Client: My target is an SCP2 sterol-binding domain-containing protein from an Alphaproteobacteria bacterium, and my binder is a nanobody.

Target sequence: MTLDTLIARFQDKLKTHPDFRATVKFDLGADGILLVDSTSRPGKVAAQDGEAQLTLTLAKDLLLGFMAGTKDPNVAYLTGKLKVKGPMGLAMKLNALLED

Starting nanobody: QVQLVESGGGLVQPGGSLRLSCAASGSTLRVLASGWYRQAPGKQRELVAHILYNGEINYADSVKGRFTISRDNAKNTVYLQMNSLKPEDTAVYYCNEVRGYFVSRRGLNLNPEDSWGQGTQVTVSS

Predicted structure:
């Protein structure tokens, strides 16, 4: 799955979750950075770096696994494959955006 | 606040065995992970073994086949059986627990409480 496909999926998720209002960054290492900015409407998802309230650092394939339900984000966090910087309460609200 | 009390460290000859215990008390949050880390002088703390809430057990490559981790949930105690000890196993061993809120495995449950014991010295003297 390409970054463009991820962007489209997150854009669709933002449409169905209007109460989610935050700036979140997915640092995918060599695969680039996704910036999700839903502090305004319509929300924006772009392949770019920027300031964010919450930063998740993980491999792209791991993020795809979360969205497909084949990978457990909590196991990824506990094994160091997912790093989280920012408010954990905000990270828990992100759960609806990561699930199908 | 979680209290972790370690026991079982000491001095042992190469090839010997030790059993470490770590008893936990003081928290009602769900245990997400429990295990052992170690730190040798001049080195960074490294994972030795842990048990995750989904039953997954992970070992450092350097201890596979020699160390066995187990957990008694009724006693809130995690154990590390260390066999065939080598001088390079010499380190301070720390018990670690990560606790957090109840969540499904599909969601990010990223509010864990991370607790550490005081450490117990293991010395393998040639």
């Amino acid at each position: 799955m390409t970054l463009d496909t991820l962007i489209a999926r997150f854009q669709d998720k933002l449409k169905t979750h209007p109460d989610f209002r935050a700036t979140v960054k997915f640092d995918l290492g060599a695969d680039g950075i996704l910036l999700v900015d839903s502090t305004s409407r319509p929300g924006k998802v772009a392949a770019q770096d920027g300031e964010a309230q919450l930063t998740l650092t993980l491999a792209k394939d791991l993020l795809l696994g979360f969205m497909a339900g084949t990978k457990d984000p909590n196991v990824a966090y506990l094994t160091g494959k997912l790093k989280v910087k920012g408010p954990m309460g905000l990270a828990m609200k992100l759960n609806a955006l990561l699930e199908d | 606040q979680v209290q972790l009390v370690e026991s079982g460290g000491g001095l042992v000859q190469p090839g010997g065995s030790l059993r470490l215990s770590c008893a936990a008390s003081g928290s009602t949050l769900r245990v997400l992970a429990s295990g052992w880390y170690r730190q040798a002088p001049g080195k960074q703390r490294e994972l030795v073994a842990h048990i995750l809430y989904n039953g997954e057990i992970n070992y450092a490559d350097s201890v596979k086949g020699r160390f066995t981790i187990s957990r008694d949930n009724a006693k809130n105690t995690v154990y590390l059986q260390m066999n065939s000890l080598k001088p390079e196993d010499t380190a301070v061993y720390y018990c670690n627990e990560v606790r957090g809120y109840f969540v499904s495995r599909r969601g990010l449950n990223l509010n864990p409480e991370d607790s550490w014991g005081q450490g117990t010295q293991v010395t393998v003297s040639s």

How does it sit?

Consultant: All structures and binding outcomes here are computed, and no experiment supports them. Numbering runs sequentially along each chain, with no antibody scheme.

The binder's L32 and A33 in CDR1, L52 and Y53 in CDR2, and V98 in CDR3 gather around L78 on a target helix. Further along CDR3, R106 through P112 reach that helix's P73, N74 and Y77, the helical residues M88 and N95, and nearby loops.

Client: The first trial is R106N. The binder's arginine rests against the target's G69 and E99. Would you estimate that this swap strengthens, weakens or preserves binding?

Consultant: Weakens, by this estimate, and the variant has no reliable placement. Asparagine is shorter and neutral, so it may lose both reach and attraction to the acidic loop holding E99 and D100.

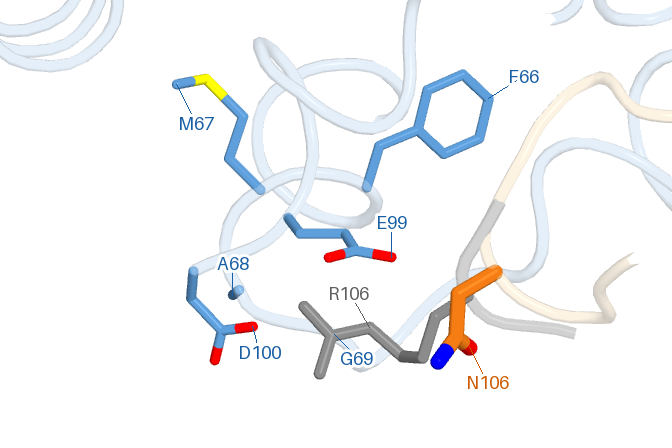
R106N near the target's G69, E99 and D100, with the old side chain gray, the new one orange and target residues blue. Here and below, any dashes link polar atoms that lie close in one sampled model; some don't hold up in repeat predictions, and the text doesn't count them.

Client: Back on the starting design, Y101 in CDR3 has no steady partner on the target. What is the expected outcome of Y101P?

Consultant: Probably diminished binding, with an uncertain pose. No lost contact explains it, but proline restricts the backbone and could misshape the loop.

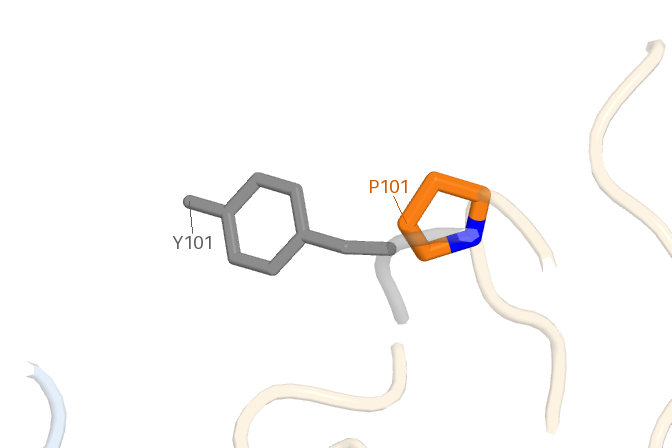
Y101P, with no target residue close enough to draw.

Client: The binder's L108 lies against the target's P73 and L82 and makes a backbone hydrogen bond to N95. What happens to binding with L108Y?

Consultant: It likely goes down, and the prediction settles on no clear arrangement. This largely hydrophobic spot seems to fit leucine better than a big ring with a polar tip.

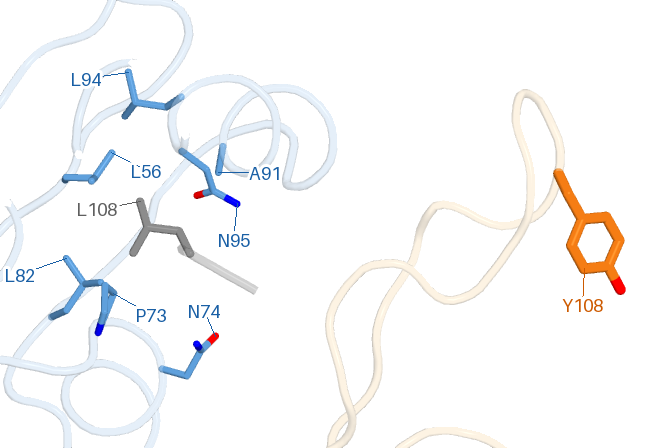
L108Y laid onto the earlier pose, among the target's P73, L82 and N95.

Client: Now Y53E, N109V and L110F together. Y53 hydrogen-bonds to the target's D72 and touches N74 and L78, N109 has a backbone hydrogen bond to N74, and L110 meets Y77 and M88. Stronger, weaker or preserved?

Consultant: Weaker, by this estimate, with no dependable pose. Glutamate could repel D72, and phenylalanine could crowd its site, but the swaps can't be judged separately.

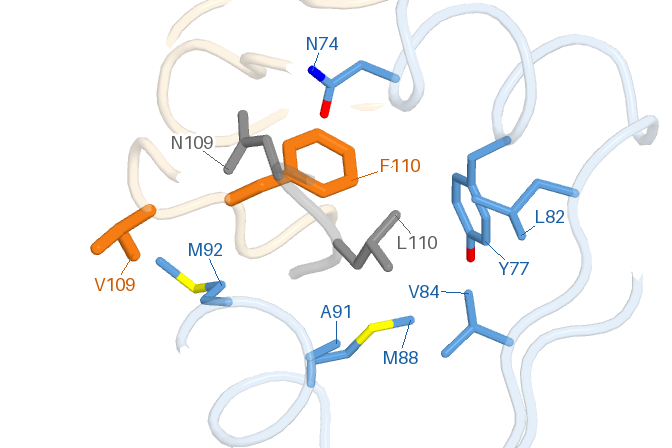
L110F and N109V laid onto the earlier pose, near the target's N74, Y77 and M88.

Client: What do you expect from R106D, replacing the arginine beside the target's G69 and E99?

Consultant: Probably diminished binding, and again the placement is unclear. Aspartate brings negative charge toward an acidic loop. Since neutral asparagine also loses out, arginine's length or positive charge probably matters. The starting design stays.

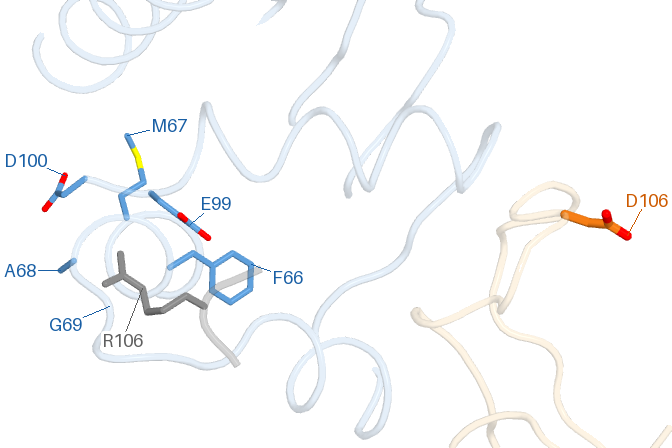
R106D laid onto the earlier pose, near the target's G69, E99 and D100.

Client: The binder's G107 makes a backbone hydrogen bond to the target's N74. What happens with G107I?

Consultant: Binding likely goes up, making this the best design so far. Isoleucine keeps that bond and adds packing against the target's N95. It may cover surface that glycine leaves bare while also steadying the loop.

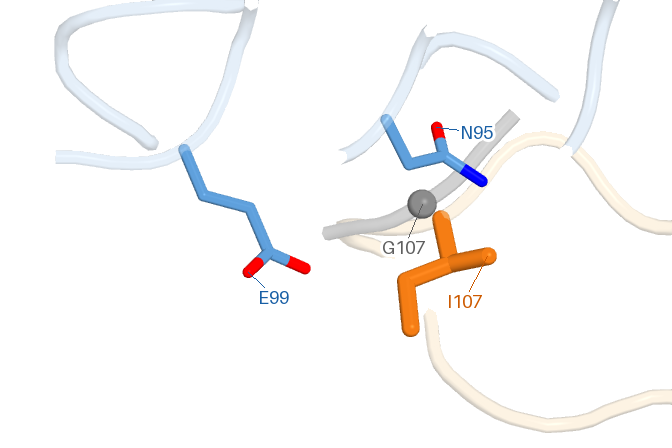
G107I beside the target's N95 and E99.

Client: On that design, the next trial combines F102L and P112L in CDR3. F102 only grazes the target's N74, and P112 now just brushes Y77 and M88. What is your estimate?

Consultant: Much stronger binding, by this estimate, so both swaps carry forward. L102 settles against N74 and L112 against Y77. The binder's L52, N54 and L108 also gain contact with T79, V75 and N74 respectively, although its S104 and N109 lose hydrogen bonds to N74. Closer packing along the helix may outweigh those losses, but neither swap can take the credit alone.

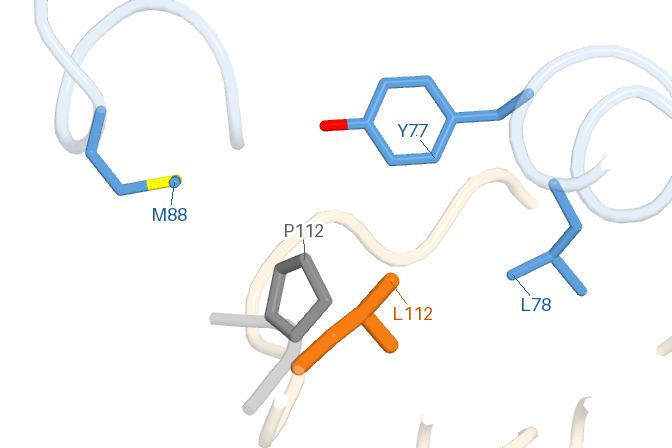
P112L near the target's Y77, L78 and M88.

Client: Next come Y53R and L108A. Y53 bonds to the target's D72 and covers N74, V75 and L78. L108 touches P73, N74, Y77 and L82, with its backbone bond to N95. What is the expected outcome?

Consultant: Probably greatly diminished binding, with no trustworthy pose. Alanine would leave leucine's space mostly empty, and arginine, though opposite in charge to D72, lacks tyrosine's broad ring. Either could be responsible.

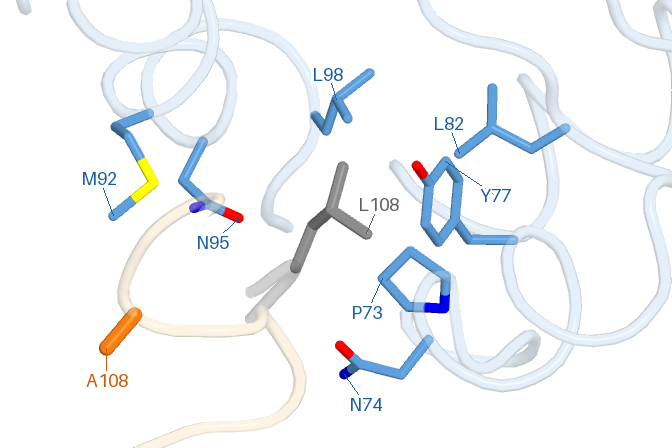
L108A laid onto the earlier pose, near the target's P73, Y77, L82 and N95.

Client: What happens with Y53L, S104D and I107F? Y53 has those same partners, S104 skims the target's N74, and I107 has the backbone bond to N74.

Consultant: Binding likely drops sharply, and the complex can't be placed with confidence. Leucine cannot make tyrosine's side-chain bond to D72, aspartate adds charge near an acidic region, and phenylalanine may be too bulky. These remain possibilities, and the best design so far is unchanged.

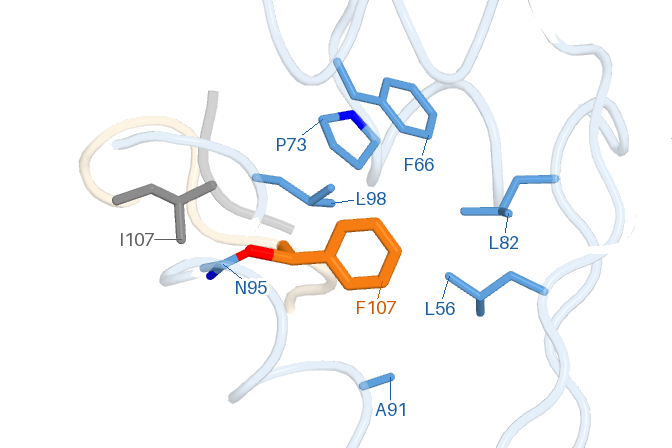
I107F near the target's P73, L82, N95 and L98.

Client: Consider Y101N, R105P and N111D. Y101 has no steady contact, R105 lightly touches the target's D72, P73 and N74, and N111 leans on M92. Do they strengthen, weaken or preserve binding?

Consultant: They strengthen it, by this estimate, and all three join the best design so far. The contacts don't explain why. These positions touch what they did before, while the binder's L52 loses contact with L78 and its L110 with V84. Proline might hold CDR3 in a useful shape, but this trial doesn't isolate it.

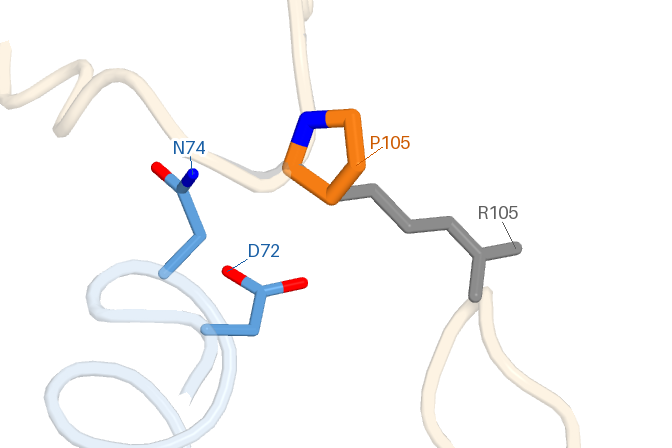
R105P beside the target's D72 and N74.

Client: From there, what do you expect of L32G, Y53I and P105I? L32 grazes the target's L78, Y53 bonds to D72 and lies on N74, V75 and L78, and P105 brushes D72, P73 and N74.

Consultant: Probably much diminished binding, with the pose unresolved. Losing tyrosine's ring and hydroxyl is a plausible cause, though the other swaps could loosen CDR1 and CDR3.

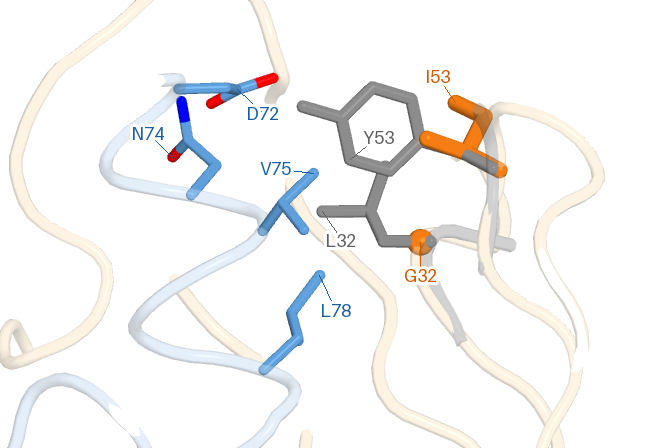
Y53I and L32G laid onto the earlier pose, near the target's D72, N74, V75 and L78.

Client: And N101P, I107V and D111G? N101 has no steady partner, I107 makes its backbone bond to the target's N74, and D111 rests on M92. What happens to binding?

Consultant: It likely falls a long way. V107 keeps the bond and touches N95, but P101 has no steady contact and G111 loses M92. The binder's L110 shifts from Y77 to M92, and its L102 leaves N74. Adding proline and glycine may rearrange the loop, so valine can't be singled out.

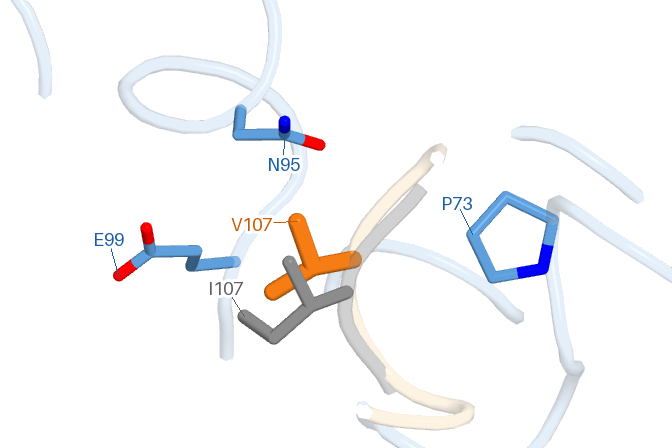
I107V near the target's P73, N95 and E99.

Client: Does P105L alone strengthen, weaken or preserve binding? The proline makes only glancing contact with the target's D72, P73 and N74.

Consultant: Weakens, by this estimate. Leucine brushes the same residues, and the binder's L52 and L108 even gain contact with L78 and Y77 respectively. Contacts don't account for the loss, which suggests proline helps through backbone shape. P105 stays.

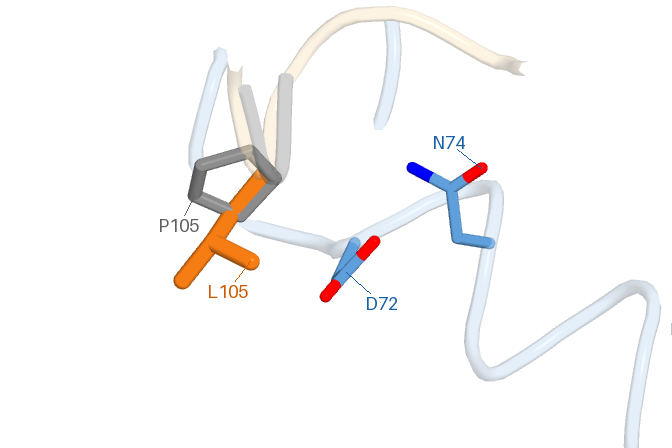
P105L beside the target's D72 and N74.

Client: What is the expected outcome of I107G, returning to glycine where isoleucine has the backbone bond to the target's N74?

Consultant: Probably greatly diminished binding. That bond survives, while the binder's R106 gains contact with G69 and its N109 a hydrogen bond to N74. The loss therefore seems to come from the missing side chain or glycine's extra flexibility.

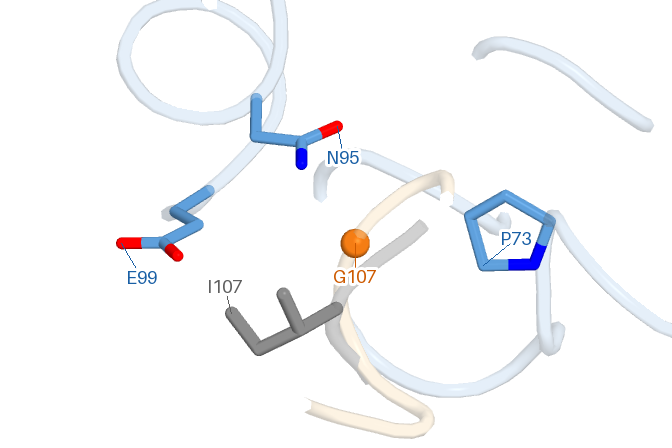
I107G near the target's P73, N95 and E99.

Client: What happens with I107H, again replacing the isoleucine bonded through the backbone to N74?

Consultant: Binding likely stays about where it is, so isoleucine is kept. Histidine retains the bond, lies against the target's N95, and hydrogen-bonds to N95 and E99. Those bonds may only repay the cost of shedding water. This position apparently accepts polar as well as hydrophobic side chains.

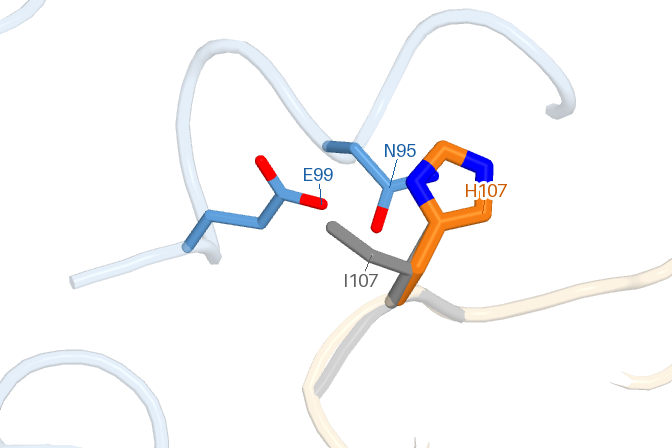
I107H beside the target's N95 and E99.

Client: Take L32F, H50N and Y53S. L32 skims the target's L78, H50 in CDR2 touches T79, and Y53 bonds to D72 while covering N74, V75 and L78. What is your estimate?

Consultant: Far weaker binding, by this estimate, with no convincing pose. Serine has a hydroxyl but lacks tyrosine's reach and surface, and the accompanying swaps may contribute too. None is kept.

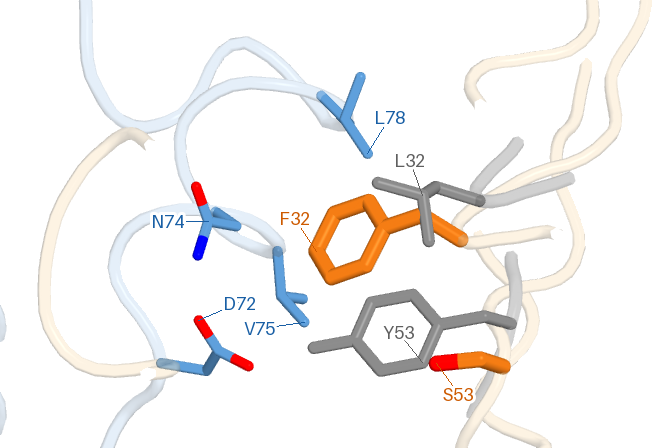
Y53S and L32F near the target's D72, N74, V75 and L78.

Client: Which design comes out best overall?

Consultant: The one carrying Y101N, F102L, R105P, G107I, N111D and P112L, all in CDR3. Its interface is modelled with confidence, and it is predicted to bind far better than the start.

Final nanobody: QVQLVESGGGLVQPGGSLRLSCAASGSTLRVLASGWYRQAPGKQRELVAHILYNGEINYADSVKGRFTISRDNAKNTVYLQMNSLKPEDTAVYYCNEVRGNLVSPRILNLDLEDSWGQGTQVTVSS

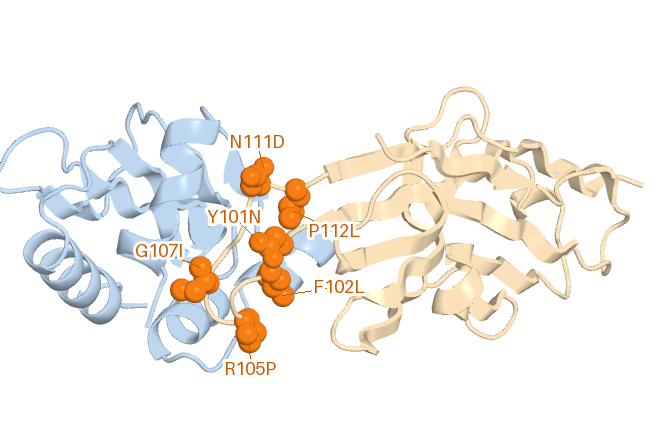
The whole final complex, with the target pale blue, the binder pale orange and side chains that differ from the start as orange spheres.

Client: What does this target want from a binder?

Consultant: The predictions favor close packing along the target's helix from P73 to T79, with backbone hydrogen bonds from binder positions 104, 107 and 109 to N74 and from 108 to N95. They favor leucine at 108 against P73 and L82, and the best design also has leucines at 102 against N74, 110 against Y77, M88 and A91, and 112 against Y77.

At binder position 106 they favor long, positive arginine, which ends in a salt bridge with the target's D100. Position 107 does better with isoleucine or histidine than with glycine, and 105 with proline than with leucine. Y53 looks worth keeping for its bond to D72 and its cover of the helix. Every variant replacing it is predicted to bind worse, though each has other swaps too.

The predictions argue against asparagine or aspartate at 106, tyrosine at 108 and proline at 101. They also caution against judging by added contacts alone, since the shape of CDR3 seems to matter as well.